# Fitting a helical minibinder to a DUF1330 protein

The starting design is an 83-residue minibinder built around two helices, and it has no reliably predicted position on its target, a DUF1330 domain-containing protein from a Chloroflexota bacterium.

Target sequence: MPGYVIVNYNVNDLEAYQKYPPAVGPTIAQYGGKVLVADREVKHVEGSPKQVIVIIEFESEEAAQQWYNSPEYTAVKGLRTSATEGWLAIAKGFVMPKG

Starting design: HRHLSEEERREIDEAEELLEELMRAFSEIFEALLREVKRREEEAGGDEEKRKEVKEKRRILKRIFNAFEDIYFYLLNLINEAR

Folding the sequences together gives this model.
Amino acid sequence: MPGYVIVNYNVNDLEAYQKYPPAVGPTIAQYGGKVLVADREVKHVEGSPKQVIVIIEFESEEAAQQWYNSPEYTAVKGLRTSATEGWLAIAKGFVMPKG
Amino acid sequence: HRHLSEEERREIDEAEELLEELMRAFSEIFEALLREVKRREEEAGGDEEKRKEVKEKRRILKRIFNAFEDIYFYLLNLINEAR
């Protein structure tokens, strides 16, 4: 069952933030993550979504957790957390019931 | 997964290295352009016309950054799928 990292945030400091995507990309690739969504001008339809939504698919929830807690991601995580306001969550995939 | 020849694996690794080099170069250029926009913003002070110019340049740079990052992650995903 896949695991998903879901991130929604506003970028408060673009100059500091701009180094994060190229820094995080290799860590995602290293842990088998696949970026399904990286929308930096999210369309506001209902509620108050923040500017950026990223969704990353991993082989499992455990694999997503491994990436998040990895030394490689931990080394670059501050580039995002210091420059943005928002949240990150890990969710498990849904398997459609048959019948 | 994955029955890649040794040569195919090498080519995919080289593509990833080139992509990373491209991103580092873009980041350096983008950082320099942001510093220039910030400098012009400070020089504009209360000059309304200059402030409008700087605001438009910042908006354009943000759109360029977003487009390039979309391309980066798309290519990274293709590289990962090839593995």

Every structure and outcome here is computed by a predictive model, not measured. Each mutant carries several swaps in the binder and is compared with the parent sequence, meaning the best design so far.

## Along the binder's second helix

The first mutant combines K62R, N66D and L76N. With the starting design unplaced, the old residues have no known partners. Is this mutant predicted to be a stronger binder than the parent sequence?

Result: No, it is predicted to be weaker. It remains unplaced, so contacts cannot say whether the added acid, the lost leucine or the new arginine is responsible.

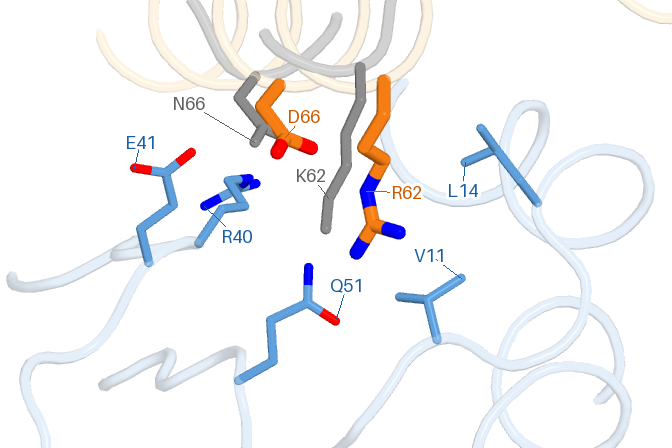
K62R and N66D near the target's Leu14, Arg40 and Glu41, with old side chains gray, new ones orange and target residues blue. Throughout, dashed lines are the polar contacts of just the one model drawn; a bond that most other predictions lack is treated as absent in the text.

D70E, F73H and N77Y lengthen an acid, make a ring more polar and add another ring, all at positions without established contacts. Does this mutant hold on to the target more tightly in the model?

Result: Seemingly not; its predicted grip loosens. No clear arrangement emerges, though giving up the binder's Phe73 may remove useful hydrophobic surface.

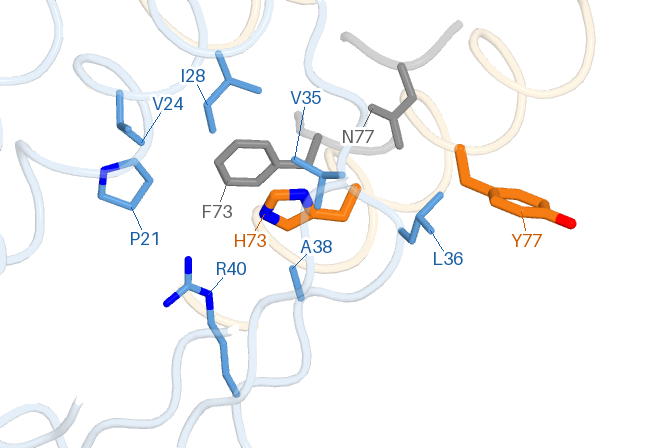
F73H and N77Y with the target's Pro21, Val35 and Ala38.

R63L, F73V and N77D revisit two of those positions and replace an arginine whose partners are equally unknown. Would this mutant be expected to outcompete the parent sequence for the target?

Result: No, it would plausibly lose. Its placement is uncertain too. Valine keeps position 73 hydrophobic but offers less surface, which is one possible cost among three.

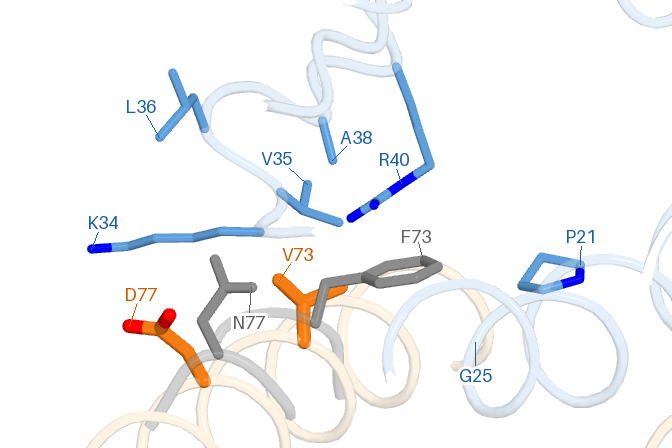
F73V and N77D with the target's Pro21, Lys34 and Val35.

## Binder position 31 and the neighboring helix

E31S, K62E and E81A remove two acids and turn a lysine into a third. The old side chains have no assigned contacts. Is this mutant a stronger binder by prediction?

Result: No, the two are computed to be about equivalent. The mutant does take up a defined position: its Ser31 hydrogen-bonds to the target's Gln18 and its Glu62 rests against the target's Leu14, while Ala81 finds no lasting partner. These contacts bring no clear gain, and the swaps are not kept.

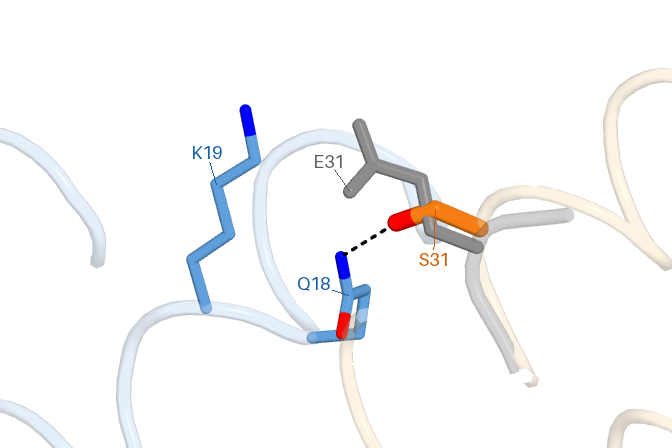
E31S beside the target's Gln18 and Lys19.

E31Q, D70T and L76V neutralize two acids and shorten a leucine, again with no known contacts to lose. Does the modelled mutant hold on more tightly?

Result: Seemingly not; its predicted grip stays similar, and the parent sequence stands. A tie between two unplaced designs says little about what these positions prefer.

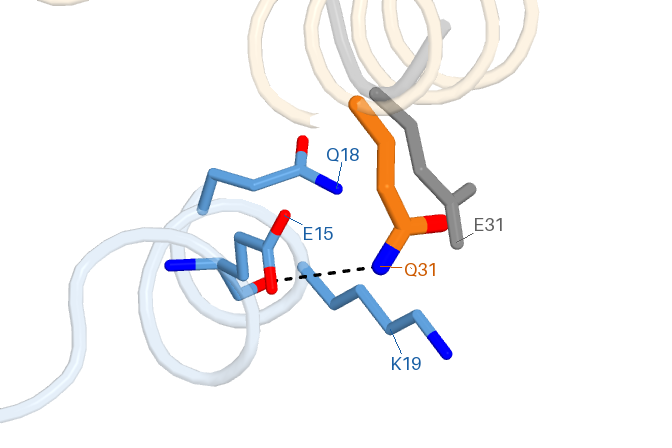
E31Q near the target's Glu15, Gln18 and Lys19.

E31F, D70E and F73I put a ring on the binder's first helix, take one off the second and lengthen an acid. None of the old residues has a defined partner. Would this mutant be expected to outcompete the parent sequence?

Result: No, the prediction has it losing. There is no trustworthy interface to explain why, although Phe73 has once more been replaced.

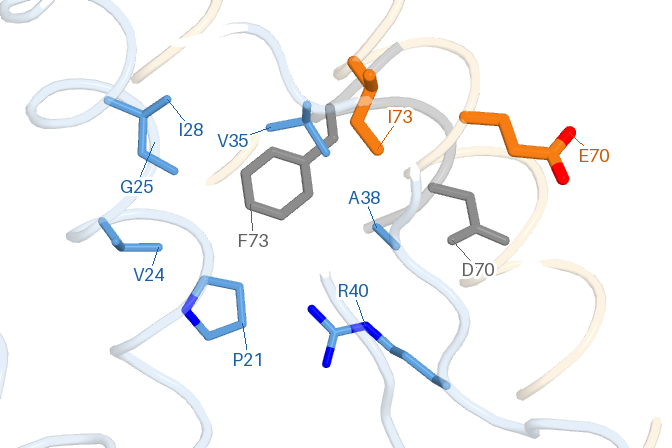
F73I and D70E with the target's Pro21, Val35, Ala38 and Arg40.

## Polar and nonpolar positions on both helices

M23G, N66Q and N80D alter a methionine and two asparagines whose contacts are undetermined. Is this mutant predicted to be the stronger binder?

Result: No, it comes out weaker, and its position stays unresolved. Glycine removes a hydrophobic side chain and tends to destabilize helices, so M23G is a reasonable suspect, though it is not tested alone.

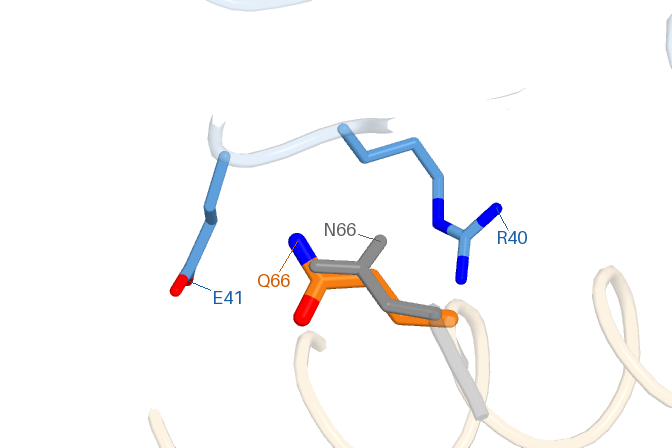
N66Q near the target's Arg40 and Glu41.

R35K, F73H and N77Q pair two conservative swaps with a polar ring at position 73. The old residues still lack known partners. Does the model have this mutant holding on more tightly?

Result: Seemingly not; the computed grip loosens, and no dependable placement appears. Histidine at 73 has now accompanied a decline with two different sets of companions.

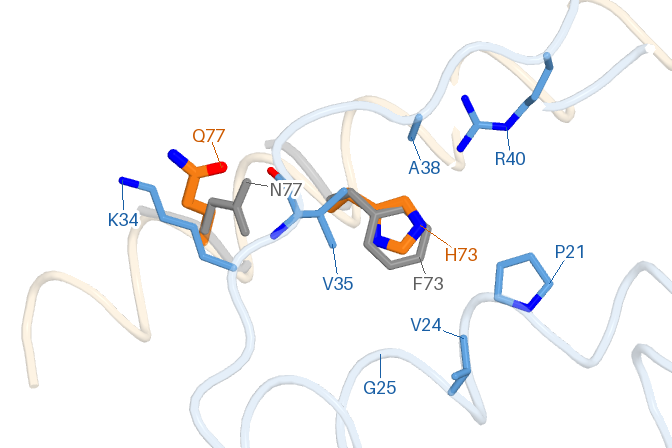
F73H and N77Q with the target's Pro21, Lys34 and Val35.

E20L, R35A and F73E strip two charges from the binder's first helix and add one to the second, with no old contacts to guide a guess. Would this mutant be predicted to outcompete the parent sequence?

Result: No, plausibly it would lose. It too is unplaced. If position 73 faces a nonpolar surface, burying an acid there would be costly.

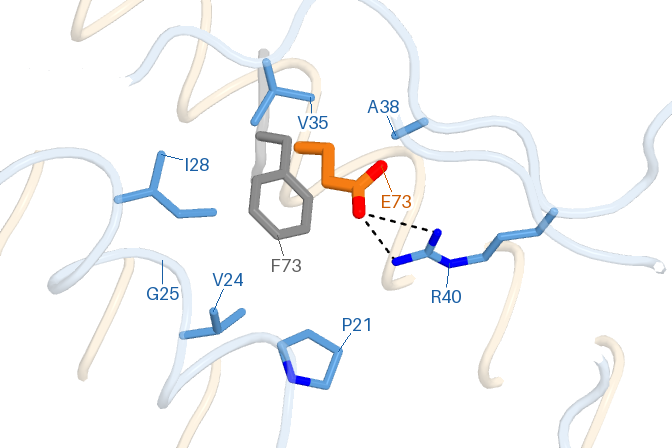
F73E with the target's Pro21, Val24, Ile28 and Val35.

R35K, R58M and D70E exchange two arginines and lengthen an acid, none of them with an identified partner. Is this mutant computed to be a stronger binder?

Result: Yes, it is predicted to be stronger, and it becomes the parent sequence. The binder now settles against the target, yet the new residues contribute little directly. Its Lys35 only brushes the target's Glu15, its Glu70 grazes the target's Ala38, and its Met58 has no consistent contact.

These contacts do not explain the gain. Nor can the new swap, R58M, simply take the credit, since R35K and D70E previously came with other changes that may have masked a benefit.

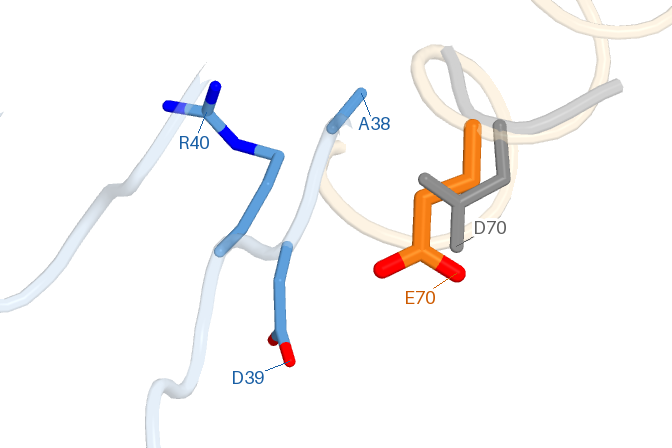
D70E near the target's Ala38, Asp39 and Arg40.

## The face toward the target's helices and strands

F30W, L34M and Y72W alter three large side chains. In the parent sequence, Phe30 lies against the target's Leu14 and Gln18, Leu34 against its Glu15, and Tyr72 against its Gly25. Does this mutant hold on more tightly in the model?

Result: Seemingly not; its predicted grip loosens sharply, and the defined placement is lost. Two bulky tryptophans may crowd a close fit, particularly at the target's Gly25, where the absence of a side chain lets a ring lie near the backbone.

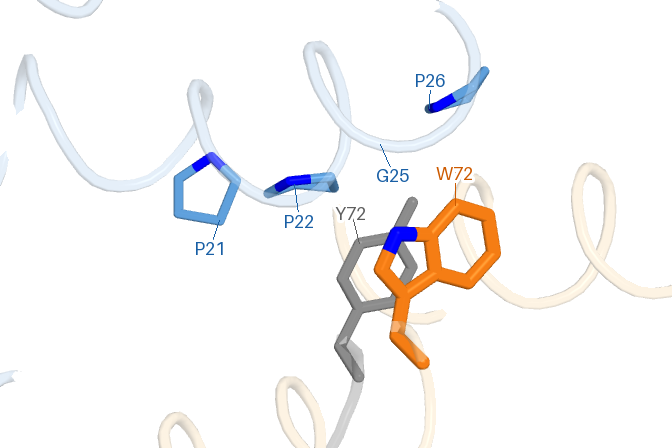
Y72W with the target's Pro22, Gly25 and Pro26.

Next come E31R, L76F and N77T. The binder's Glu31 forms a salt bridge with the target's Lys19 but also sits near its like-charged Glu15. The binder's Leu76 covers the target's Gly25, and its Asn77 touches the target's Lys34 and Val35, hydrogen-bonding to the latter's backbone. Would this mutant be expected to outcompete the parent sequence?

Result: No, it would plausibly lose, and the model can no longer place it. Arginine might suit the target's Glu15 but would repel its Lys19. The shorter threonine may also miss the backbone hydrogen bond.

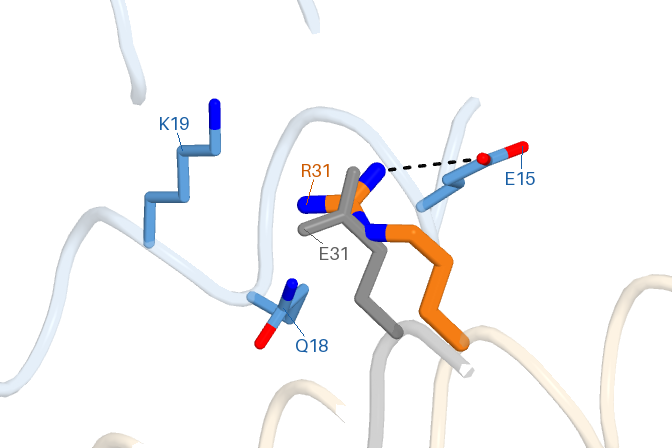
E31R with the target's Glu15, Gln18 and Lys19.

E70F, F73M and L76Q run along the binder's second helix. There Glu70 just reaches the target's Ala38, Phe73 nestles against its Pro21 and Val35, and Leu76 meets its Gly25. Is this mutant predicted to be a stronger binder?

Result: No, it is predicted to be weaker, with an uncertain position. Every mutant replacing Phe73 has fallen behind, always alongside other swaps. That suggests a flat, rigid hydrophobic ring suits the target's proline and valine better than smaller, polar or flexible side chains.

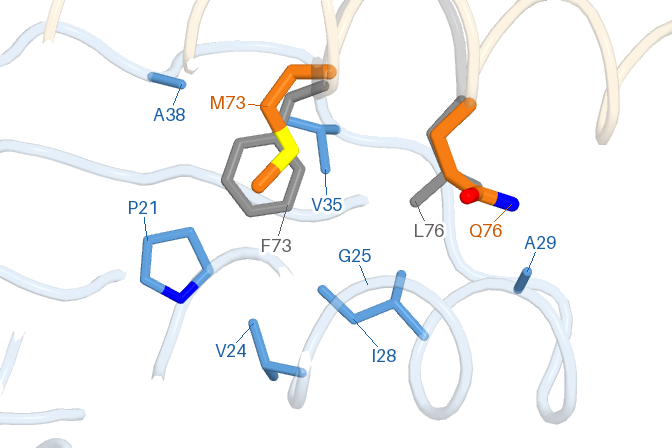
F73M and L76Q with the target's Pro21, Gly25, Ala29 and Val35.

E20T, S27V and E70L make three positions less polar. The binder's Glu20 leans on the target's Pro26, its Ser27 hydrogen-bonds to the target's Gln18, and its Glu70 skims the target's Ala38. Does the modelled mutant hold on more tightly?

Result: Seemingly yes, by a large predicted margin, and it becomes the parent sequence. The binder's Thr20 touches the target's Pro22 as well as Pro26, and its Val27 fits against the target's Gln18, Lys19 and Pro22. Its Leu70 still makes only glancing contact with the target's Ala38.

Elsewhere, the binder's Arg24 now meets the target's Pro22, and its Glu31 gains contact with the target's Gln18, including a hydrogen bond involving backbone. The binder's Asn66 loses its hydrogen bond to the target's Arg40. Compact, branched side chains probably seat the first helix more snugly against the nonpolar proline rings, though no swap is isolated.

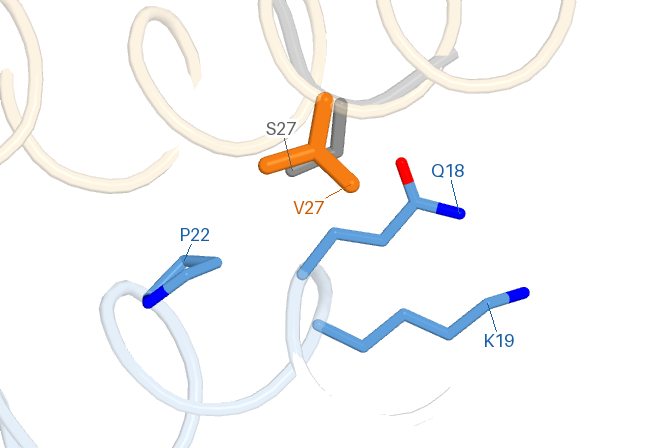
S27V with the target's Gln18, Lys19 and Pro22.

R24M, L76Q and N80Y act on both helices. The binder's Arg24 rests on the target's Pro22, its Leu76 on the target's Gly25 and Ala29, and its Asn80 on that same alanine. Would this mutant be expected to outcompete the parent sequence?

Result: No, it is predicted to lose heavily. The binder's Tyr80 reaches the target's Gly32 and hydrogen-bonds to its backbone. However, Met24 only grazes the target's Pro22, Gln76 skims its Gly25, Pro26 and Ala29, and the binder's Thr20 loses both prolines. One new hydrogen bond apparently cannot repay looser packing along the target's helix.

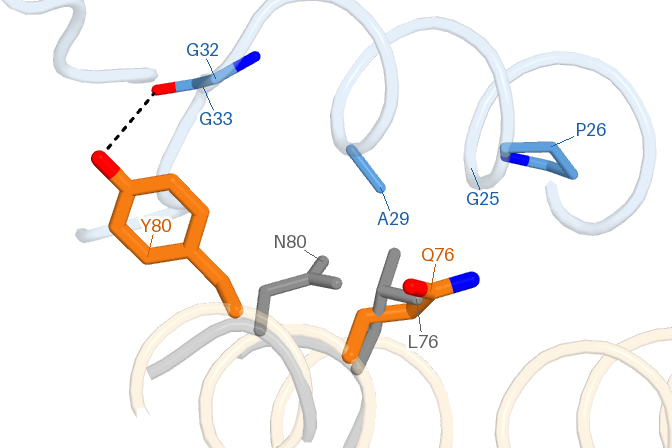
L76Q and N80Y with the target's Gly25, Ala29 and Gly32.

R24F, E69L and N77F make three polar residues hydrophobic. The binder's Arg24 touches the target's Pro22, and its Glu69 lies against the target's Pro21 and Arg40, forming a salt bridge with the latter. Its Asn77 contacts the target's Lys34 and hydrogen-bonds to the target's Val35 backbone. Is this mutant computed to be a stronger binder?

Result: No, it is predicted to be far weaker, and its placement becomes unreliable. The new side chains can form neither the salt bridge nor the hydrogen bond, which probably leaves polar target groups without partners.

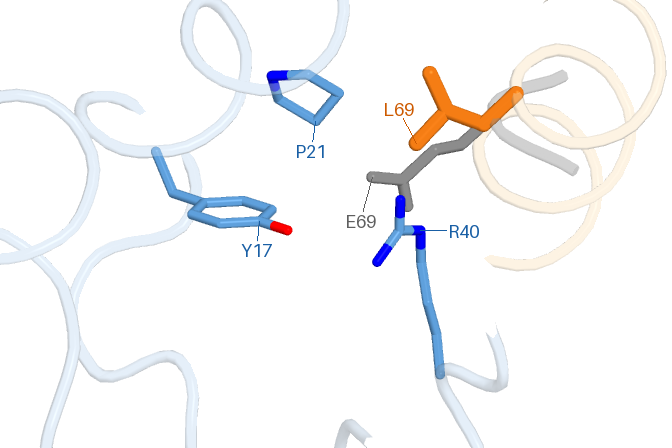
E69L with the target's Tyr17, Pro21 and Arg40.

## The interface as a whole

The best design is the mutant that introduced Val27. Relative to the start it carries E20T, S27V, R35K, R58M and D70L, and it is predicted to bind far better, with a confidently modelled interface.

Final design: HRHLSEEERREIDEAEELLTELMRAFVEIFEALLKEVKRREEEAGGDEEKRKEVKEKMRILKRIFNAFELIYFYLLNLINEAR

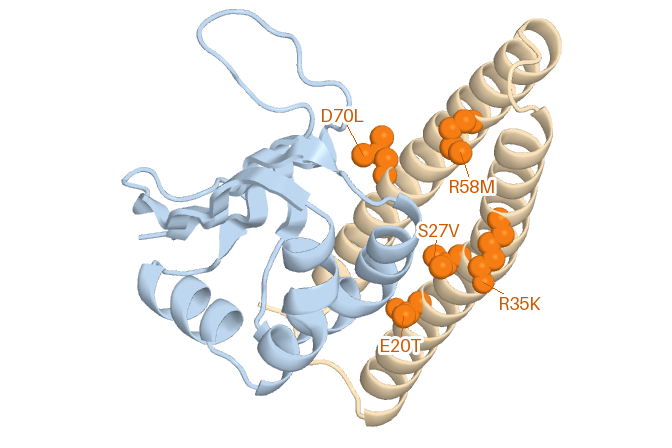
The final complex, with the target pale blue, the binder pale orange and side chains that differ from the start as orange spheres.

The predictions favor two binder helices lying closely along the target's helical surface from Leu14 to Ala29. On the first helix, they favor compact Thr20 and Val27, which join Met23 and Arg24 around the target's Pro22, with Phe30 and Leu34 covering the target's Leu14. On the second, they favor keeping the rings of Phe65 and Phe73 against the target's Pro21, and Tyr72 and Leu76 over its Gly25.

Around this core, they favor matched polar partners. The binder's Glu31, Lys38, Glu69 and Glu81 form salt bridges with the target's Lys19, Glu15, Arg40 and Lys34, respectively, while the binder's Asn77 hydrogen-bonds to the target's Val35 backbone.

Because swaps always come in groups, the warnings are inferences. The predictions argue against replacing the binder's Phe73 or Asn77, putting tryptophans at 30 and 72, making 76 polar, or trading the acid at 69 for a hydrophobic side chain. Added nonpolar surface looks most useful where it fits the target's prolines without disturbing the polar pairs around them.